The target was a DUF503 domain-containing protein from a Gammaproteobacteria bacterium.

Target sequence: MNTEELDQRREGARLIMDRCRRLARKFDVALKSVEWKENLEDEHSVFTLVVNIESDSAEIQLAESELRAYCAGKTTQGTDAKLESALNKRY

Starting nanobody, numbered sequentially: EVQLQESGGGLVQAGGSLRLSCAASGSDLSSYTWGWYRQAPGKQREVVAVITPSGVKWYVDSVKGRFTISRDNAKNTVYLQMNSLKPEDTAVYYCNVLDPRTFELSEWGKGTLVTVSS

A model of the two together, with the target as the first chain:
Amino acid sequence: MNTEELDQRREGARLIMDRCRRLARKFDVALKSVEWKENLEDEHSVFTLVVNIESDSAEIQLAESELRAYCAGKTTQGTDAKLESALNKRY
Amino acid sequence: EVQLQESGGGLVQAGGSLRLSCAASGSDLSSYTWGWYRQAPGKQREVVAVITPSGVKWYVDSVKGRFTISRDNAKNTVYLQMNSLKPEDTAVYYCNVLDPRTFELSEWGKGTLVTVSS
């Protein structure tokens, strides 16, 4: 993977975690942590976001290309919907 | 309120080059992501290029290697260098700024027309 694509992946990954934290605040969800399961430097076609809420957790599968697209501000309604679904598991 | 003004469009032959500029007033936007967008007649507006505050750049596949986005935070300005222009690049080009935390865009400007003739 070239440096440009890795930079885009890292930025997208950071923005997705920030978005998760903001959605948790918006929905009044007690988010304990959000973290990537894989090392973002490693070659994977899919990355797993682990969303920990109190005593529960959810895993979200995101394509590598989805991370890079997110950094561009391209609407990834699918990405945001996955984040919201993971947060809504808490009732 | 952010005011955006695009400039630099015009008529150019295929294979030619243009440089677009977008100046902002009303706020310091150094912490925002800048983007260039385009809308061809009868089509929806699409993102062309993005540059984040950290300098990370993104391009739609159809312009990679031909277009270059850059920013000058001191002048509150973003640029789009367009090389090897093709007729399919014909569109009204808009700039916008995006809060990277909320993905909210500012109001759209009038844009600048780029026409690429064969």
């Amino acid at each position: 993977m070239n440096t440009e694509e890795l930079d885009q992946r890292r930025e997208g990954a950071r923005l997705i975690m920030d978005r998760c934290r903001r959605l948790a605040r918006k929905f009044d969800v007690a988010l304990k942590s959000v973290e990537w399961k894989e090392n973002l430097e490693d070659e994977h076609s899919v990355f797993t976001l682990v969303v920990n809420i109190e005593s529960d957790s959810a895993e979200i599968q995101l394509a590598e290309s989805e991370l890079r697209a997110y950094c561009a501000g391209k609407t990834t309604q699918g990405t945001d919907a996955k984040l919201e679904s993971a947060l809504n598991k808490r009732y | 309120e952010v005011q955006l003004q695009e400039s630099g469009g015009g008529l150019v032959q295929a294979g030619g080059s243009l440089r677009l500029s977008c100046a902002a007033s009303g706020s310091d936007l150094s912490s925002y992501t800048w983007g260039w967008y385009r809308q061809a007649p009868g089509k929806q507006r699409e993102v062309v290029a993005v540059i984040t505050p950290s300098g990370v750049k993104w391009y739609v596949d159809s312009v990679k290697g031909r277009f270059t986005i850059s920013r000058d935070n001191a002048k509150n300005t973003v640029y789009l260098q367009m090389n090897s222009l093709k007729p399919e690049d014909t569109a009204v080009y808009y700039c916008n700024v995006l809060d990277p935390r909320t993905f909210e865009l500012s109001e759209w400007g009038k844009g600048t027309l780029v026409t690429v003739s064969s």

All structures and effects on binding described here were computed, and none was measured.

## Variant 1: position 103

The change p.Phe103Gly removed an aromatic side chain from the binder's CDR3. The starting design had no reliable placement on the target, so the partners of Phe103 were unknown. With this change, the modelled complex seemed more loosely bound. The variant could not be placed either, leaving no contacts to explain the result. Phe103 stayed.

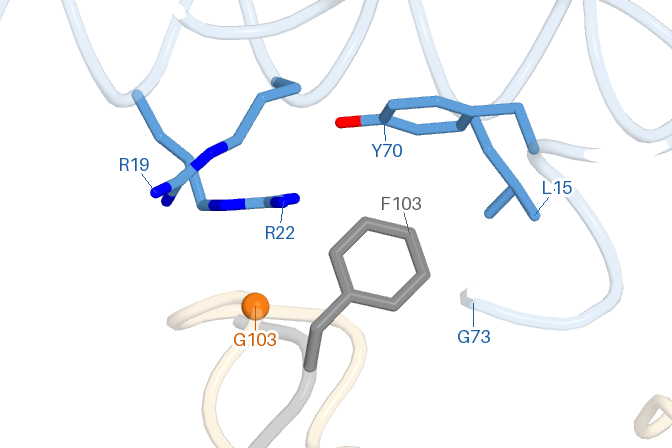
Close-up of p.Phe103Gly, with the old side chain gray, the new residue orange, and target Leu15, Arg19, Arg22, Tyr70 and Gly73 blue. Dashes in these pictures mark polar contacts in a single prediction; the text goes by what most predictions agree on, which may be fewer bonds.

## Variant 2: position 52

In CDR2, p.Thr52Asn put an amide in place of a threonine whose contacts were likewise unknown. The predicted effect was a looser hold on the target. The binding geometry remained too uncertain to suggest why, and Thr52 was kept.

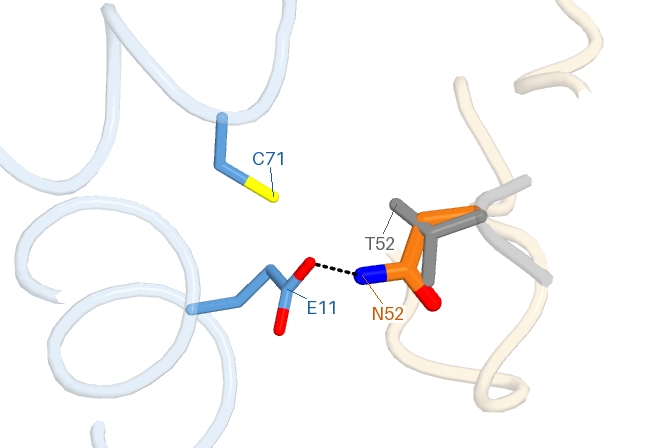
The change p.Thr52Asn beside target Glu11 and Cys71.

## Variant 3: position 100

Next came p.Pro100Leu, at a CDR3 proline with no assignable partners. It helped predicted binding. The binder now had a defined placement, with Leu100 against Leu15 on a target helix. A hydrophobic contact, release of proline's backbone constraint, or both may have contributed. This variant became the template, the best design so far and the basis for further changes and comparisons.

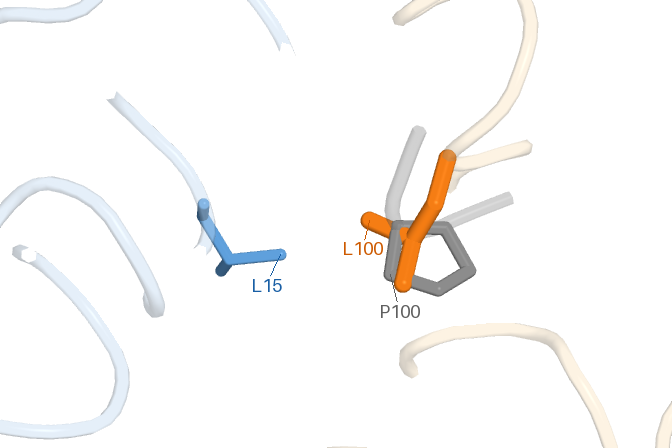
The change p.Pro100Leu beside target Leu15.

## Variant 4: position 105

The change p.Leu105Phe enlarged a CDR3 residue that had no steady contact with the target. Predicted affinity stayed about level. Phe105 also lacked a lasting partner, which probably explained the tolerance, although binder Arg101 now lay near the like-charged target Arg22. The template kept Leu105.

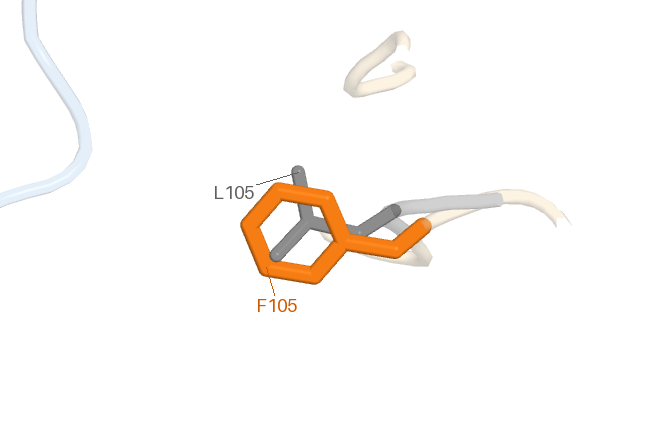
The change p.Leu105Phe, with no target residue near enough to draw.

## Variant 5: position 54

In CDR2, p.Ser54Arg replaced a serine that hydrogen-bonded to target Glu11. There was reason to expect stronger binding from this change. Arg54 formed a salt bridge with Glu11 and lay against both Glu11 and Arg14 of the target. The charge pairing and added packing apparently outweighed any repulsion from Arg14. Arg54 entered the template.

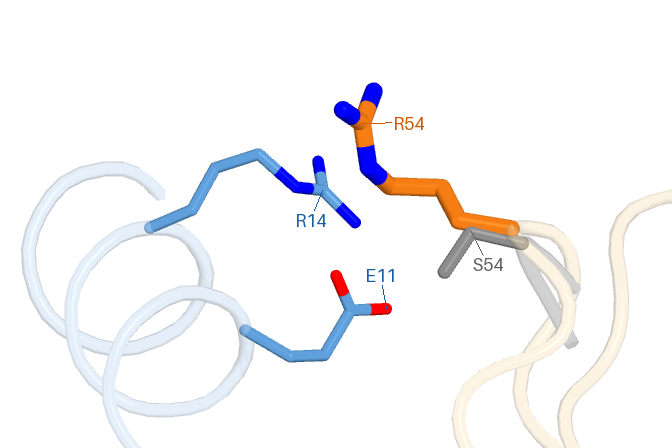
The change p.Ser54Arg with target Glu11 and Arg14.

## Variant 6: position 56

The change p.Val56Ser put a small polar residue where a CDR2 valine had rested on target Asp7, Gln8 and Glu11. All told, the variant was predicted to bind far more weakly. It could no longer be placed reliably. Even polar residues offer carbon atoms for packing, and valine probably covered those on this helix in a way serine could not. Val56 stayed.

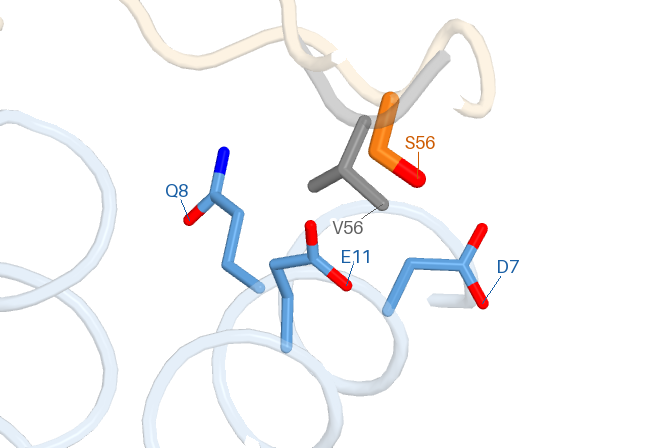
The p.Val56Ser variant laid onto the template's pose, with target Asp7, Gln8 and Glu11.

## Variant 7: position 33

In CDR1, p.Thr33Val exchanged a hydroxyl for a methyl on a residue that only grazed target Cys71. With this change, the modelled complex seemed about as tightly bound as before. Val33 made the same marginal contact, suggesting that polarity mattered little here. The template kept Thr33.

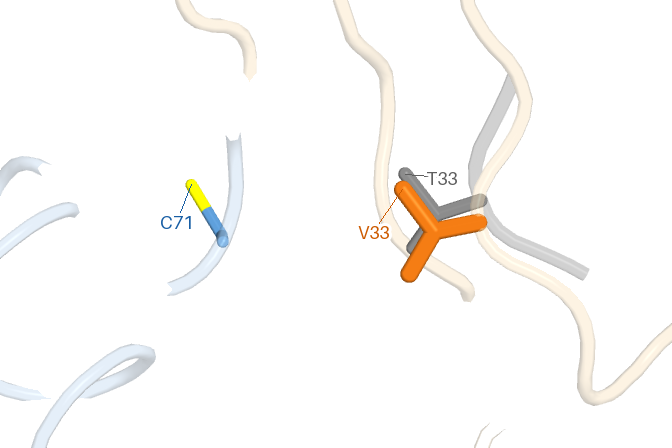
The change p.Thr33Val beside target Cys71.

## Variant 8: position 100

The change p.Leu100Lys introduced a positive charge where leucine, in the current template, lightly brushed target Leu15. The computed hold on the target became looser. Lys100 sat near target Arg14, so repulsion between like charges was a plausible cause. Leu100 was retained.

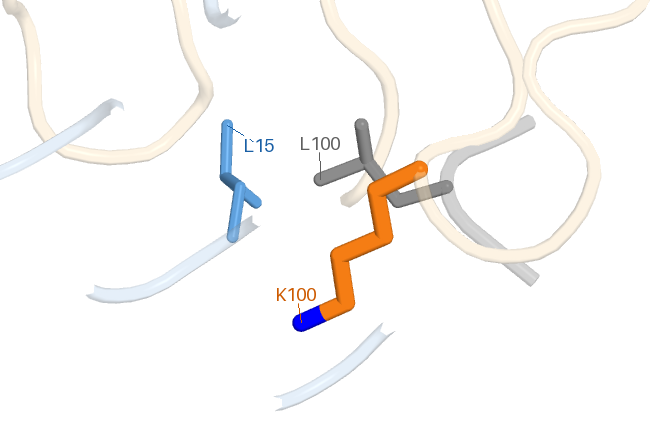
The change p.Leu100Lys beside target Leu15.

## Variant 9: positions 54 and 56

The pair p.Arg54Gln/p.Val56Ile altered two CDR2 residues. Arg54 had formed a salt bridge to target Glu11 and leaned on target Arg14, while Val56 had covered target Asp7, Gln8 and Glu11. Together the changes badly hurt predicted binding, and no dependable placement remained. Glutamine could not supply the salt bridge, and isoleucine may have crowded the helix, but their effects could not be separated. Neither was kept.

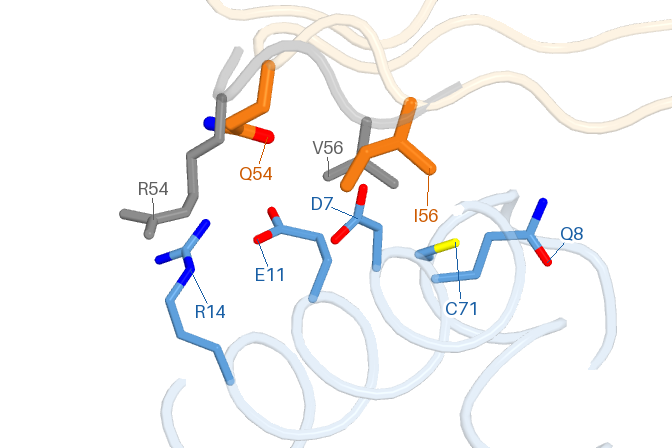
The changes p.Arg54Gln/p.Val56Ile with target Asp7, Gln8, Glu11, Arg14 and Cys71.

## Variant 10: position 101

In CDR3, p.Arg101Ile replaced an arginine that lay against target Arg22. Predicted affinity rose. Ile101 packed against target Asp18 and Arg22 and made a backbone hydrogen bond to target Arg19. Its neighbours gained contacts too: Leu100 with target Cys71, Thr102 with target Arg22, and Phe103 with target Asp80. The whole loop seemed to settle more closely, perhaps aided by the removal of a positive charge beside the target's arginines. Ile101 joined the template.

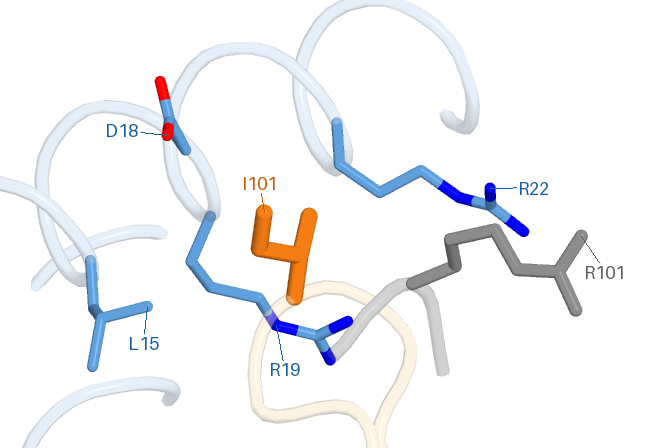
The change p.Arg101Ile among target Leu15, Asp18, Arg19 and Arg22.

## Variant 11: position 102

The change p.Thr102Gln lengthened a polar CDR3 residue that rested on target Arg22. There was reason to expect binding to be neither stronger nor weaker. Gln102 kept that packing and added a hydrogen bond to Arg22, while binder Leu100 reached target Tyr70. The costs of ordering glutamine and stripping away its water may have offset these gains. Thr102 stayed.

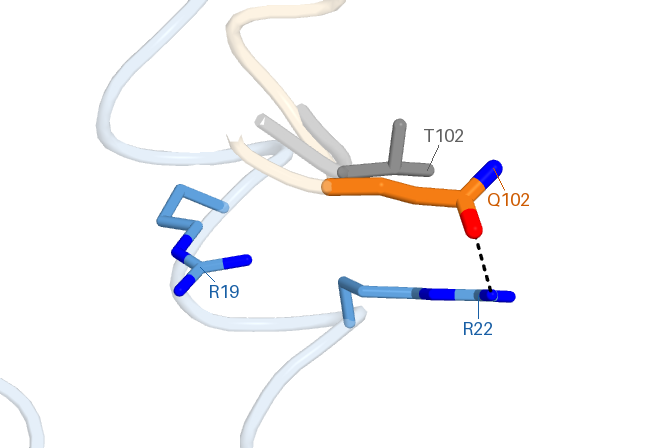
The change p.Thr102Gln with target Arg19 and Arg22.

## Variant 12: positions 101 and 103

The pair p.Ile101Lys/p.Phe103Tyr added a charge and a hydroxyl to CDR3. Ile101 had contacted target Asp18, Arg19 and Arg22, and Phe103 had touched target Arg19, Tyr70, Thr76 and Asp80. All told, the variant was predicted to bind much as the template did, and it was not adopted.

Lys101 kept the backbone bond to Arg19 and the packing on Arg22 but lost Asp18, while Tyr103 lost only Asp80. Binder Leu100 and Thr102 parted from target Cys71 and Arg22, respectively. These losses did not explain the level result. Unless tyrosine compensated, the tolerance of lysine suggested that charge removal was not the whole benefit of replacing Arg101.

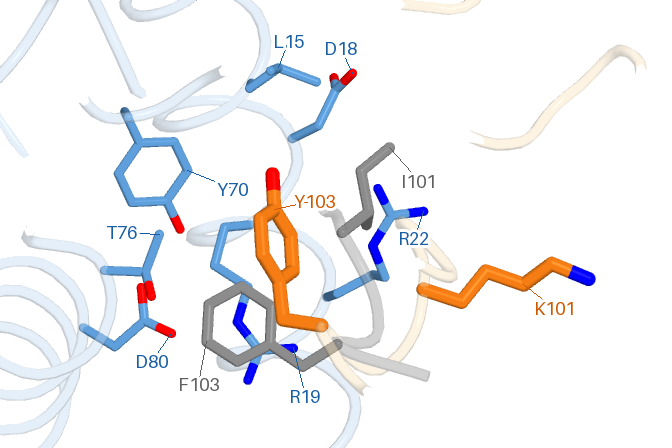
The changes p.Ile101Lys/p.Phe103Tyr with target residues including Asp18, Arg19, Arg22, Tyr70, Thr76 and Asp80.

## Variant 13: position 54

The change p.Arg54Lys preserved the charge of the CDR2 residue that paired with target Glu11 and lay along target Arg14. With lysine, the modelled complex seemed more loosely bound. Lys54 lost Glu11 but remained against the like-charged Arg14, and binder Thr102 lost its contact with target Arg22. Positive charge alone seemed insufficient: the salt bridge probably depended on arginine's reach and broad guanidinium group. Arg54 stayed.

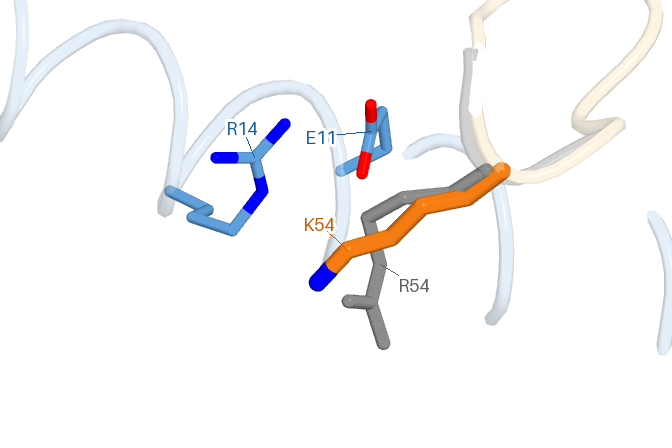
The change p.Arg54Lys with target Glu11 and Arg14.

## Variant 14: positions 57 and 105

The pair p.Lys57Ile/p.Leu105Phe spanned CDR2 and CDR3. Lys57 had made a backbone hydrogen bond to target Gln8, whereas Leu105 had no persistent partner. The predicted effect was a tighter hold on the target, and both changes entered the template.

Ile57 kept the backbone bond and Phe105 gained no steady contact, so the contacts offered no explanation. The earlier neutral result for p.Leu105Phe pointed toward position 57, but it came from a different template, and p.Lys57Ile was never tested alone.

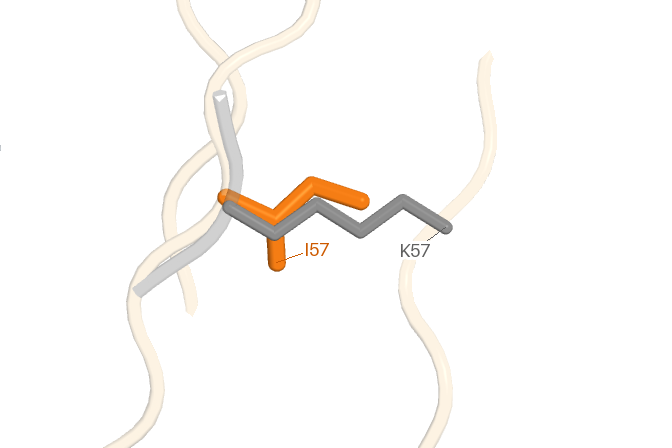
The change p.Lys57Ile, with no target residue near enough to draw.

## Variant 15: positions 57 and 102

Next came p.Ile57Ser/p.Thr102Tyr. In CDR2, Ile57 had made the backbone bond to target Gln8, and in CDR3, Thr102 had rested on target Arg22. The pair hurt predicted binding. Both contacts survived, while binder Leu100 traded target Leu15 for target Tyr70. That shift, or the loss of isoleucine's bulk, may have mattered, but neither change could be singled out. The template was unchanged.

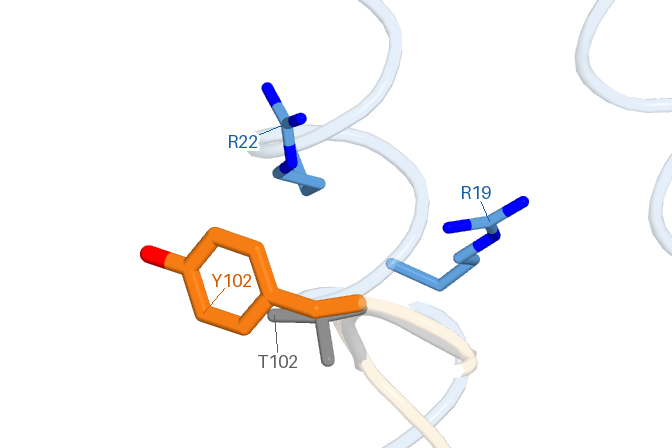
The change p.Thr102Tyr with target Arg19 and Arg22.

## Variant 16: position 58

The change p.Trp58Ser removed a large CDR2 ring system that lay on target Ala72, at a helix end, and Lys74 in the adjoining target loop. Predicted affinity fell sharply, and the binder no longer had a well-defined position. The broad indole probably provided an anchoring surface that serine could not replace. Trp58 was retained.

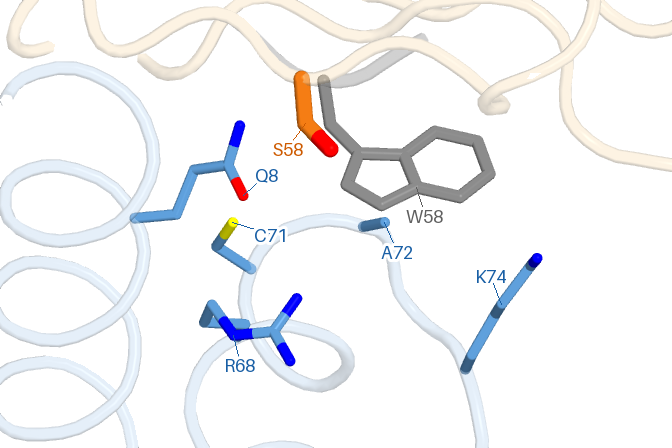
The change p.Trp58Ser with target Gln8, Arg68, Cys71, Ala72 and Lys74.

## Variant 17: position 103

In CDR3, p.Phe103Val shrank the hydrophobic residue that touched target Arg19, Tyr70, Thr76 and Asp80. There was reason to expect weaker binding. Val103 still met Arg19 and Thr76 but no longer reached Tyr70 or Asp80. Alongside the setback with glycine and the tolerance of tyrosine in a paired change, this suggested a preference for a large aromatic ring. Phe103 stayed.

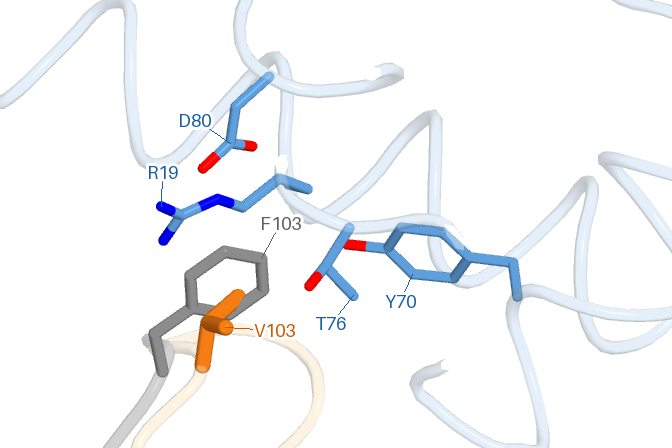
The change p.Phe103Val among target Arg19, Tyr70, Thr76 and Asp80.

## Variant 18: positions 54 and 57

The CDR2 pair p.Arg54Tyr/p.Ile57Ser replaced the arginine that contacted target Glu11 and Arg14 and the isoleucine with a backbone bond to target Gln8. All told, the variant was predicted to bind more weakly. Tyr54 packed against the same residues without a salt bridge, and Ser57 kept the backbone bond. The missing bridge was a plausible cause, but Ser57 had also appeared in another weakened variant, so responsibility remained unresolved. Neither change was kept.

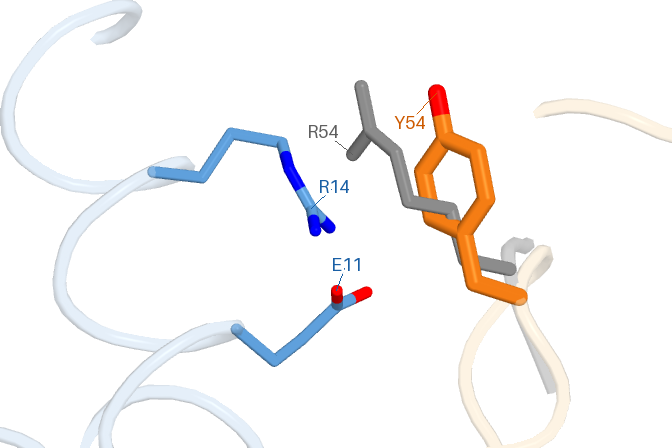
The change p.Arg54Tyr with target Glu11 and Arg14.

## The resulting design

The best design overall carried p.Ser54Arg/p.Lys57Ile/p.Pro100Leu/p.Arg101Ile/p.Leu105Phe. It was predicted to bind far better than the starting nanobody, through a confidently modelled interface.

Final sequence: EVQLQESGGGLVQAGGSLRLSCAASGSDLSSYTWGWYRQAPGKQREVVAVITPRGVIWYVDSVKGRFTISRDNAKNTVYLQMNSLKPEDTAVYYCNVLDLITFEFSEWGKGTLVTVSS

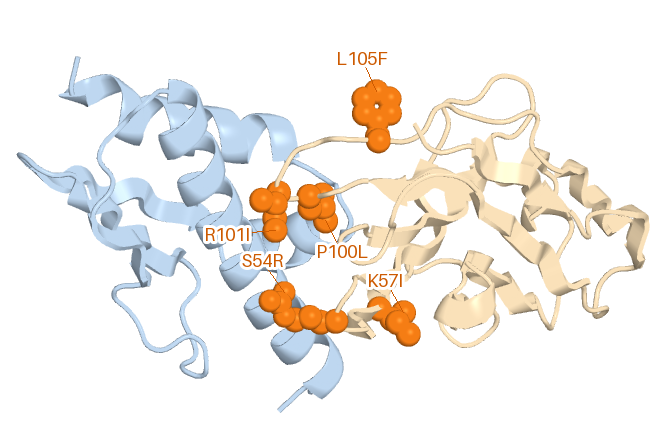
The whole final complex, with the target pale blue, the binder pale orange, and side chains that differ from the start as orange spheres.

## What the predictions favored

In CDR2, the predictions favored arginine at 54 for a salt bridge to target Glu11, compact valine at 56 against target Asp7, Gln8 and Glu11, and tryptophan at 58 over target Ala72 and Lys74. Binder Thr52 added a hydrogen bond to Glu11. Isoleucine at 57 was favored together with Phe105, for reasons the contacts left open. Framework Val47 and CDR2 Val50 also touched target Lys74 and Ala72, respectively, but were never varied.

In CDR3, the predictions favored leucine at 100 against target Leu15 and Cys71, isoleucine at 101 against target Leu15, Asp18 and Arg22, and an aromatic ring at 103 reaching target Arg19, Tyr70 and Thr76. Backbone hydrogen bonds tied binder positions 100 and 101 to target Tyr70 and Arg19, and threonine sufficed at 102.

The predictions argued against shrinking binder positions 56, 58 or 103, putting asparagine at 52, giving up the salt bridge from 54, or placing an unpaired positive charge beside target Arg14.